Q: The target is UDP-3-O-acyl-N-acetylglucosamine deacetylase.

Target sequence: MIQQNTLKKSIQCTGIGLHSGKIITLTLRPASENTGIIYRRIDLIPPVELVSHVDMIKNTKFCTSLENKNGIKISTIEHLSAALSGLWIDNIVIELTGSEIPIMDGSAWPFVNLILRAGVKKLAYEKKFIHIKQLVRVEKEDKWIEVIPHNQFTLDVTIDFDHPIFY

Starting minibinder: QESSLDILLELARELPRKLAEQFDDPDDPDVQRFLIDIAFAARELAEAAPDGGTAEVVIQGSGARIRAR

Predicted structure:
């Protein structure tokens, strides 16, 4: 049985928002099974939760953001997201005192270290496996991106620009 | 004319939405987590595309490979 993961304890750091230049406090909190990844803007009154959804992702040349239908957003989520994915954190609440994940050193490594310091906790609940049935390809002009079905349980992320490799 | 990066970023937005069509309930939290991981991996490949690249995203034991050119 492959179990779902969360954090053993809450942990906090502070950093600078790349686009605003403001000091942001980031708090990572354990969450129960089947919670997923929840972002919470606690600088707003009342606080606003943003649930990760593909329709809420906004990609720009400079960063990736989540934005809900009311225009509330969290910018620069890509490095924390990479750390969560690479450490297989399934359930977590991410609290922010501003509209950005702190930039830190511009990589995922500060967040990997933060999560490892909090500890990873296995939950008594099994992970659900997502299985795609067929190849999907998108293309325009001479460019394309495709996803290929993969039936083996494997974690292998290889990126040419010094992205962390996790197994 | 659009640059190669602009084209690939557009494709990176389209890929997870087209992939969602394979699922009976794409709003299922586990499906959404998978689609989000695909979106981030596609963005990484789009930014790396002049050199080529391969990323594999494994979600809950049944992964997918992403390639770009």
């Amino acid at each position: 049985m492959i179990q779902q993961n969360t954090l053993k304890k809450s942990i906090q750091c502070t950093g600078i928002g790349l686009h605003s230049g403001k000091i942001i406090t980031l708090t990572l909190r354990p969450a129960s099974e089947n919670t997923g990844i929840i972002y919470r803007r606690i600088d707003l009154i009342p606080p606003v939760e943003l649930v990760s959804h593909v329709d809420m992702i906004k990609n720009t040349k400079f960063c990736t953001s989540l934005e809900n239908k009311n225009g509330i957003k969290i910018s620069t989520i890509e490095h924390l997201s990479a750390a969560l994915s690479g450490l297989w954190i399934d359930n977590i609440v991410i609290e922010l005192t501003g509209s950005e994940i702190p930039i830190m050193d511009g990589s995922a490594w500060p967040f990997v270290n933060l999560i490892l310091r909090a500890g990873v906790k296995k939950l008594a609940y099994e992970k659900k496996f997502i299985h795609i049935k067929q190849l999907v390809r998108v293309e325009k002009e001479d460019k394309w991106i495709e996803v290929i079905p993969h039936n083996q349980f494997t974690l292998d992320v290889t990126i040419d620009f010094d992205h962390p490799i996790f197994y | 004319q659009e640059s190669s990066l602009d084209i690939l970023l557009e494709l990176a937005r389209e890929l997870p939405r087209k992939l969602a069509e394979q699922f009976d309930d794409p709003d299922d939290p586990d499906v959404q987590r998978f689609l989000i991981d695909i979106a981030f991996a596609a963005r990484e490949l789009a930014e790396a595309a002049p050199d080529g690249g391969t990323a594999e995203v494994v979600i809950q034991g049944s992964g997918a490979r992403i390639r770009a050119r």

All structures here are predictions, and each effect on binding is computed from them, not measured.

The first candidate gives the binder lysine in place of Ile7, valine in place of Arg13 and arginine in place of Gly61. How does it fare?

A: It is superior by the score and becomes the incumbent, carrying all three mutations forward. In the first helix, Lys7 still lies against target Lys140, Glu141 and Lys143, but adds salt bridges to Glu141 and Asp142. Val13 settles against target Asn59. In a loop, Arg61 hydrogen-bonds to the backbone of target Ser85 and Gly86 and rests on Trp88. Any of these could contribute.

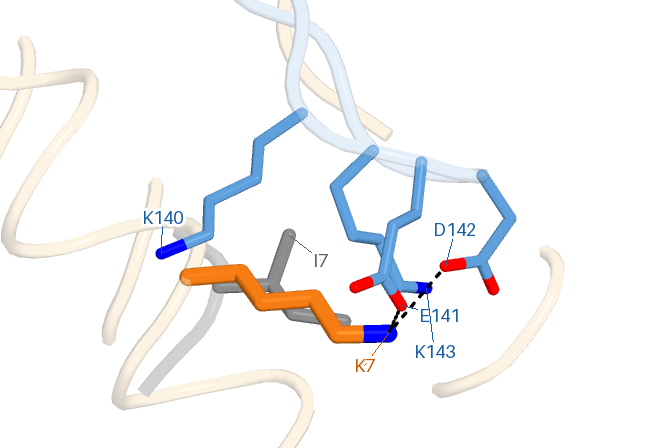
Lysine (orange) in place of binder Ile7 (gray), with target Lys140, Glu141, Asp142 and Lys143 in blue. Each close-up shows one of several predicted models, with close polar atoms joined by dashes; the discussion ignores those that don't recur across predictions.

Q: What about tyrosine in place of Leu11 and phenylalanine in place of Asp37?

A: That candidate is far inferior. Leu11 nestles among target residues from Val138 to Ile145, and tyrosine loses Glu139 and Trp144, suggesting that its ring fits poorly. Phe37, in the second helix, only grazes target Ser85, as aspartate does. Either mutation could be responsible.

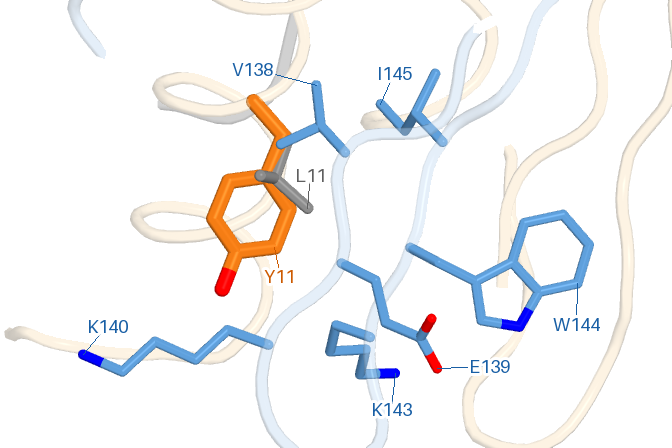
Tyrosine in place of Leu11, with target Val138, Glu139, Trp144 and Ile145.

Q: And aspartate in place of Glu2, phenylalanine in place of Ala39 and asparagine in place of Gly63?

A: The score is about level, so the incumbent stays. The shorter Asp2 loses the salt bridge to target Lys140. Phe39 reaches target Ile57, Asn59 and Thr64, while Asn63, in the second strand, adds hydrogen bonds to the target backbone at Ile130 and Ile132. Gains and losses may cancel.

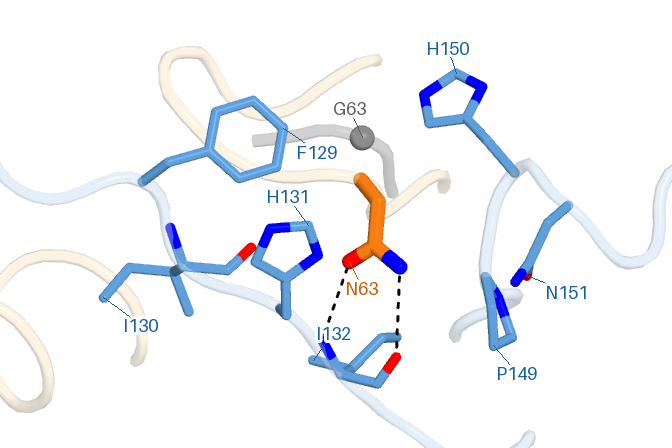
Asparagine in place of Gly63, with target Phe129, Ile130, His131, Ile132 and His150.

Q: What comes of serine in place of Val57 and glycine in place of Arg61?

A: Essentially a tie. Position 57, in the first strand, hardly engages the target either way. Gly61 gives up the contacts with target Ser85, Gly86 and Trp88, so these appear dispensable.

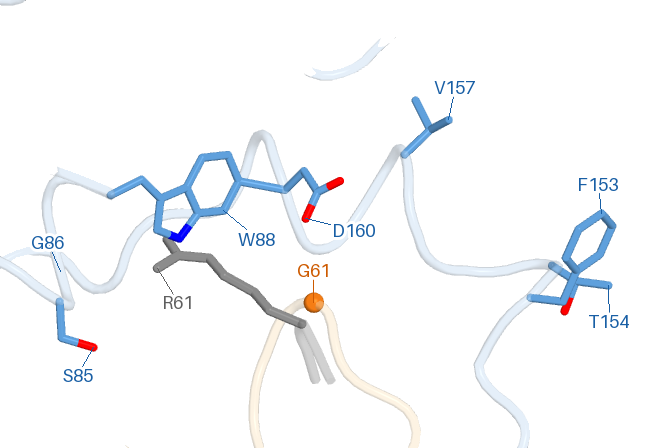
Glycine in place of Arg61, with target Ser85, Gly86 and Trp88.

Q: How about isoleucine in place of Lys7 and valine in place of Leu15?

A: Neither superior nor inferior. Ile7 forfeits the salt bridges to target Glu141 and Asp142, which therefore seem inessential. The smaller Val15 loses target Val136 and Glu146 but keeps Val138, Ile145 and Val147, apparently enough of this hydrophobic patch.

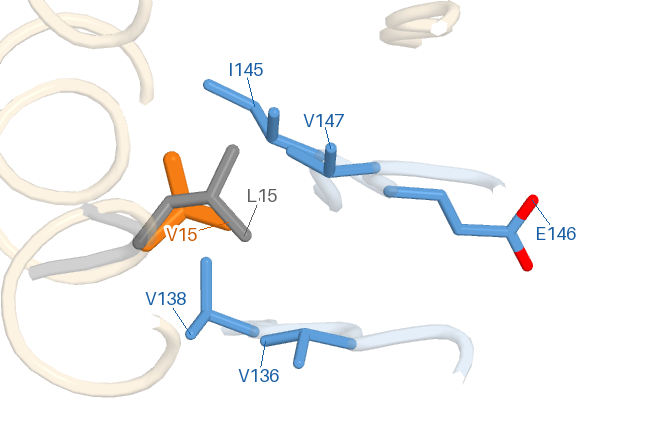
Valine in place of Leu15, with target Val136, Val138, Ile145 and Val147.

Q: And proline in place of Ser4 with histidine in place of Arg65?

A: This one scores on a par with the incumbent. Pro4 meets target Lys143 from early in the first helix, where proline is often tolerated. His65 loses contact with target His150 but retains the backbone hydrogen bond to Ile148, a strand pairing that needs no particular side chain.

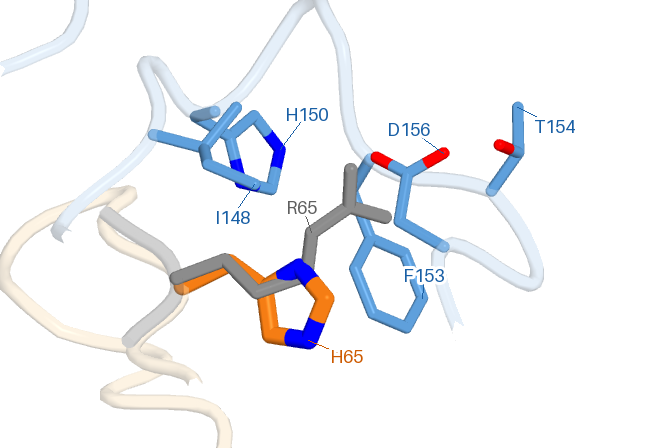
Histidine in place of Arg65, with target Ile148 and His150.

Q: What happens with tyrosine in place of Ile36 and serine in place of Asp37?

A: The score hardly moves. Tyr36 keeps target Ser52, His53 and Ile57 and extends to Val54 and Leu66, so there seems to be room for a ring, without evident reward. The small, polar Ser37 makes little contact.

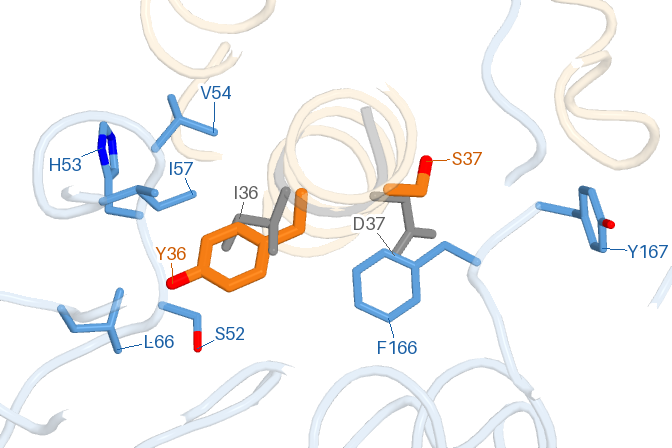
Tyrosine in place of Ile36 and serine in place of Asp37, with target His53, Val54, Ile57, Leu66 and Tyr167.

Q: What about valine in place of Lys18, methionine in place of Asp37 and tryptophan in place of Ile66?

A: By the score, it is far inferior. Valine cannot make lysine's hydrogen bond to the backbone of target Arg137, and Met37 only brushes target Ser85. Trp66 leaves target Val147 and pairs with the backbone of Thr154. The whole binder shifts, perhaps to accommodate that large ring, though no mutation is isolated.

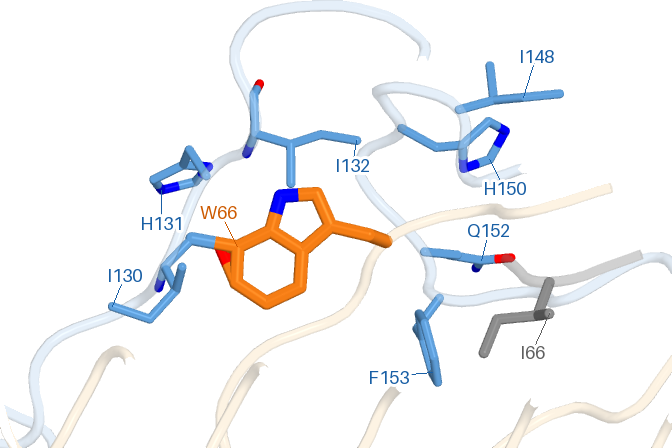
Tryptophan in place of Ile66, the old binder overlaid on the new pose, with target Ile132, Ile148, His150 and Phe153.

Q: And glutamate in place of Lys7 with isoleucine in place of Phe23?

A: The pair is inferior to the incumbent. Glu7 brings a negative charge beside target Glu141 and Asp142, probably turning attraction into repulsion. In the loop after the first helix, Ile23 loses the ring's contact with target Ile130, which may also cost something.

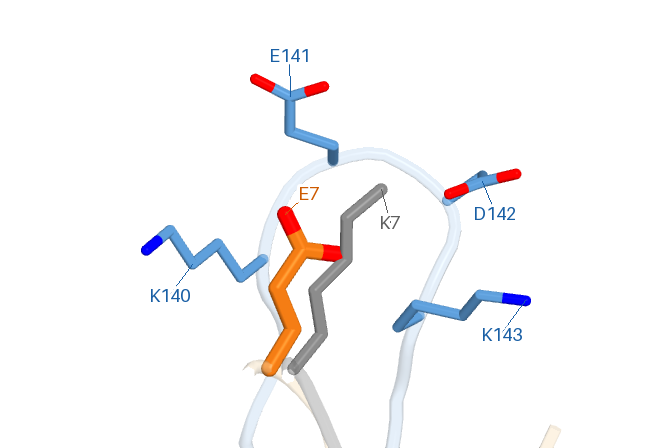
Glutamate in place of Lys7, with target Glu141 and Asp142.

Q: What if glutamate in place of Lys7 comes with serine in place of Gly63?

A: Again the score is inferior. Ser63 preserves the backbone bond to target His150, while Glu7 faces the same acidic pair. Since isoleucine is tolerated at position 7, repulsion is a likelier explanation than the missing salt bridges.

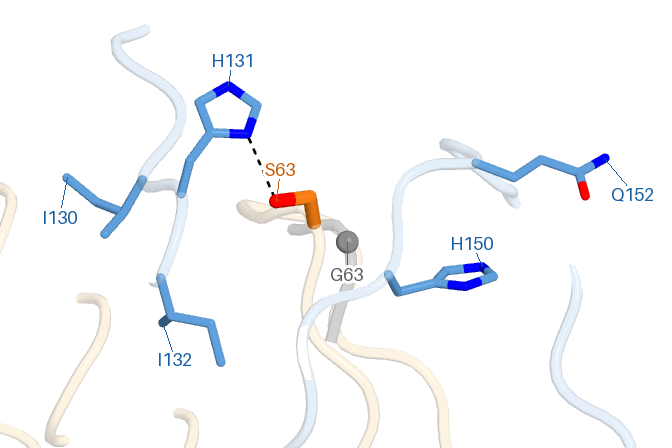
Serine in place of Gly63, with target Ile130, His131 and His150.

Q: How do tryptophan in place of Ala64 and tryptophan in place of Arg69 fare?

A: They make an inferior candidate. Along the second strand, Trp64 gains target Val147, and Trp69 keeps target Trp144 while adding Asp160. However, binder Leu15 loses target Ile145 and Glu146, so the added bulk may disturb the first helix's fit.

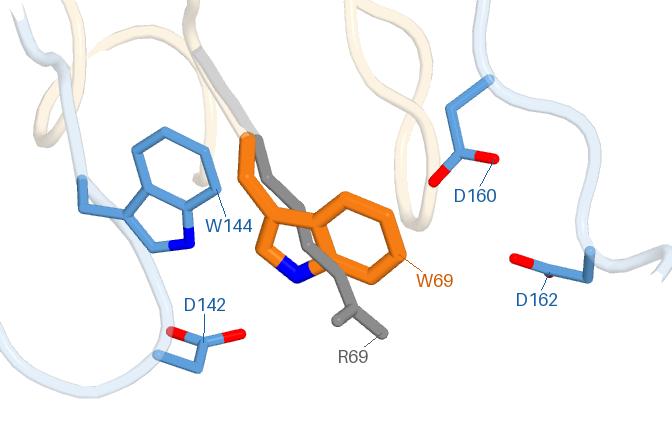
Tryptophan in place of Arg69, with target Trp144 and Asp160.

Q: And threonine in place of Ser62 with tyrosine in place of Ala64?

A: There is no appreciable change in score. Thr62 remains at the fringe of the interface. Tyr64 reaches the hydrophobic Ile132 and Val147 of the target, and the contacts do not explain why this brings no benefit.

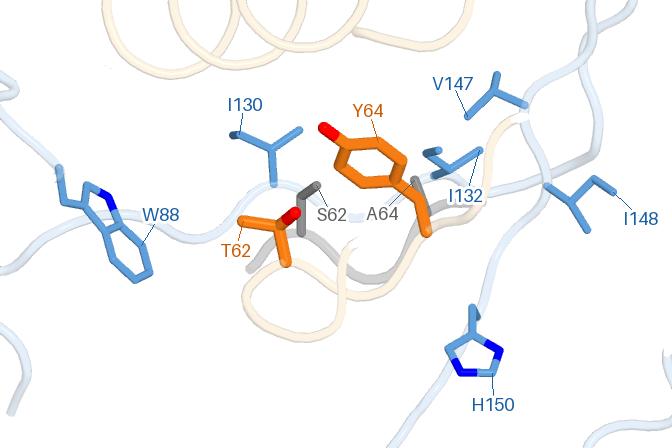
Tyrosine in place of Ala64 and threonine in place of Ser62, with target Trp88, Ile130, Ile132 and Val147.

Q: What about glycine in place of Arg61 and valine in place of Ala68?

A: It roughly matches the incumbent, which stays. Val68 sits against target Ile145 just as alanine does, and losing the contacts of Arg61 again has no apparent cost.

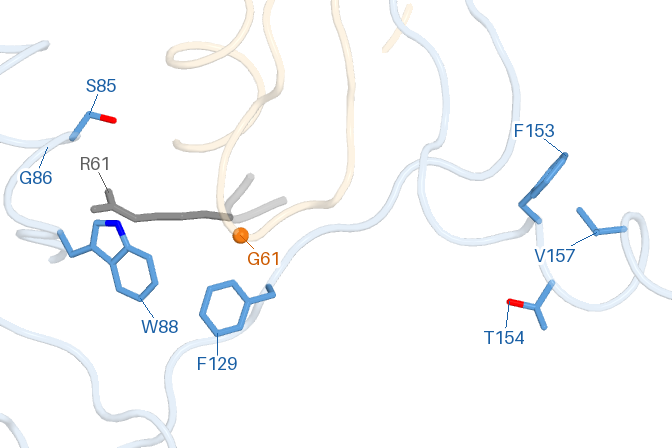
Glycine in place of Arg61, with target Ser85, Gly86, Trp88 and Phe129.

Q: What follows from lysine in place of Leu9, proline in place of Glu10 and phenylalanine in place of Gln22?

A: A far inferior score. Lys9 loses leucine's packing against target Lys61, whose charge it shares. Pro10 removes a salt bridge to target Lys140 and may distort the first helix. Phe22 touches target Val136 but cannot reproduce glutamine's hydrogen bonds to the backbone of Lys133 and Gln134. All three are plausible causes.

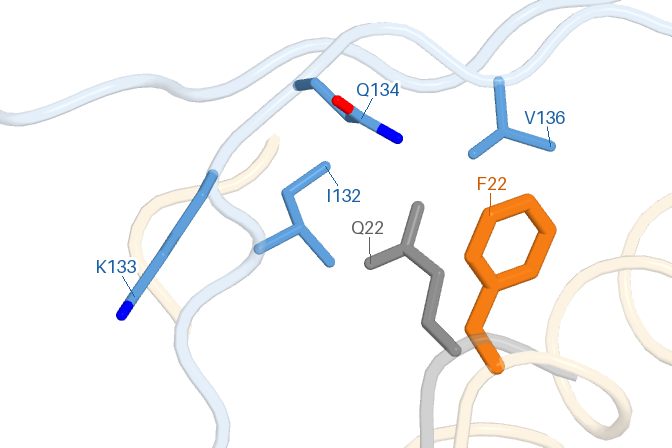
Phenylalanine in place of Gln22, with target Lys133, Gln134 and Val136.

Q: And asparagine in place of Arg33 with valine in place of Ala64?

A: This candidate is far superior by the score, and both mutations pass into the new incumbent. In the second helix, Asn33 trades arginine's contacts with target Ile37, Leu84 and Ile89 for a hydrogen bond to the backbone of Asp90. Nearby, binder Pro29 gains target Thr35 and Gly36. Val64 fits against target Ile132 and Val147, and its compact, branched shape suits a strand. Tyrosine reaches the same pair without benefit, so those contacts alone seem insufficient, and the credit cannot be divided.

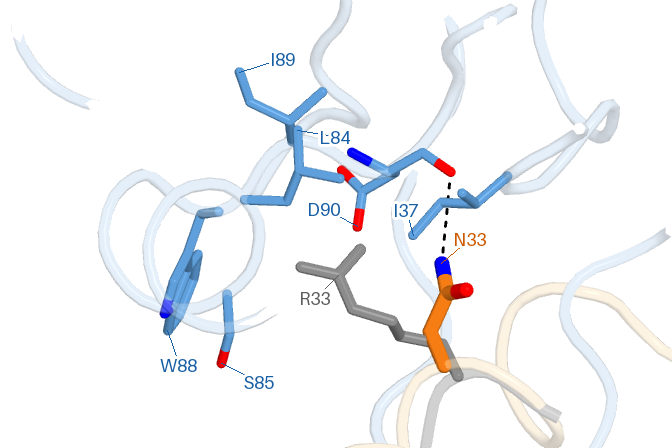
Asparagine in place of Arg33, with target Ile37, Leu84, Ile89 and Asp90.

Q: How about proline in place of Ser4 and isoleucine in place of Leu15?

A: It comes out about even with the new incumbent and is not kept. Pro4 again meets target Lys143. Ile15 covers target Val136, Val138, Ile145 and Val147, a patch that seems to accept several branched hydrophobic shapes.

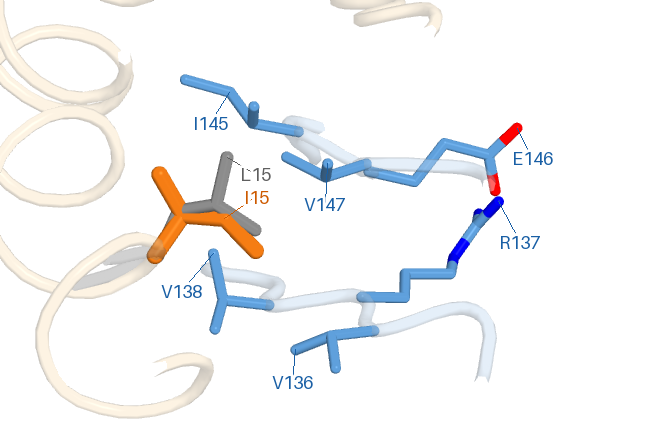
Isoleucine in place of Leu15, with target Val136, Val138, Ile145 and Val147.

Q: And glutamine in place of Leu11, tyrosine in place of Pro29 and leucine in place of Asp37?

A: The result is far inferior. Gln11 hydrogen-bonds to the backbone of target Lys143 but loses Trp144 and brings a polar group into a partly hydrophobic site. Tyr29 gives up target Thr35 and Gly36 while bonding to Gln4 and Asn34. Leu37 cannot keep the hydrogen bond that aspartate now makes to target Ser85. Their separate effects are unknown.

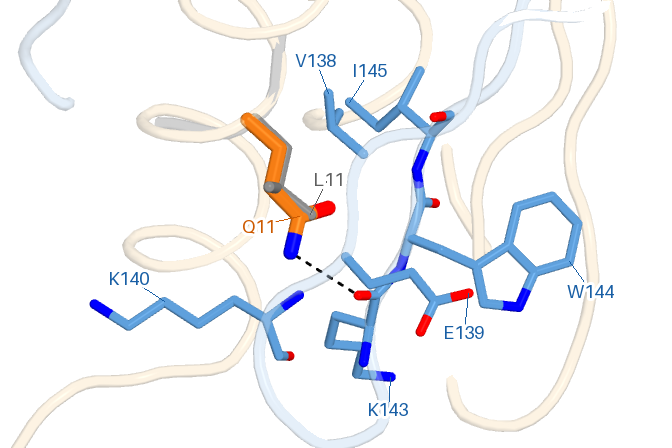
Glutamine in place of Leu11, with target Val138, Lys143, Trp144 and Ile145.

Q: Which design is best overall?

A: The one carrying Lys7, Val13, Asn33, Arg61 and Val64. It is far superior to the start by the score, and its interface is predicted with confidence.

Final sequence: QESSLDKLLELAVELPRKLAEQFDDPDDPDVQNFLIDIAFAARELAEAAPDGGTAEVVIQRSGVRIRAR

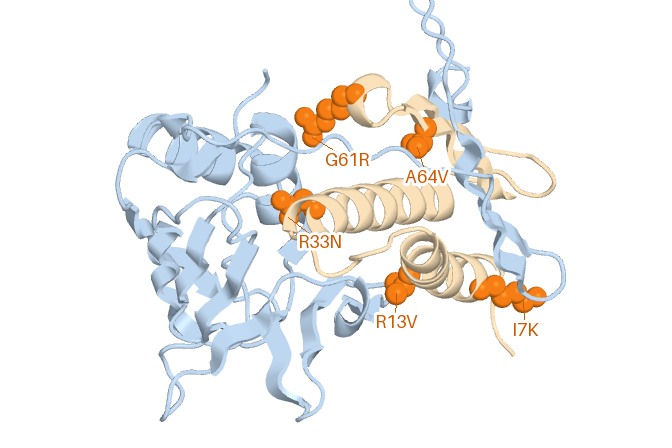
The final complex, with the target pale blue, the binder pale orange and side chains that differ from the start as orange spheres.

Q: What does this target want from a binder?

A: The predictions favor branched hydrophobic side chains against the target's Val136, Val138, Ile145 and Val147 surface: leucine at binder position 11, and leucine, isoleucine or valine at 15. The binder's second strand pairs with the target backbone from Trp144 to His150, while Phe40 and Arg43, never varied, engage the region around target Thr64. Asparagine at 33 together with valine at 64 gives the largest predicted gain. Polar contacts from binder Glu10, Lys18 and Gln22 look worth keeping, and position 7 suits lysine or isoleucine.

The predictions disfavor glutamate at binder position 7 and, with the caveat that these mutations always come with others, tyrosine or glutamine at 11, proline at 10, large hydrophobic residues at 37 and tryptophans in the second strand. Extra contacts alone often leave predicted binding unchanged.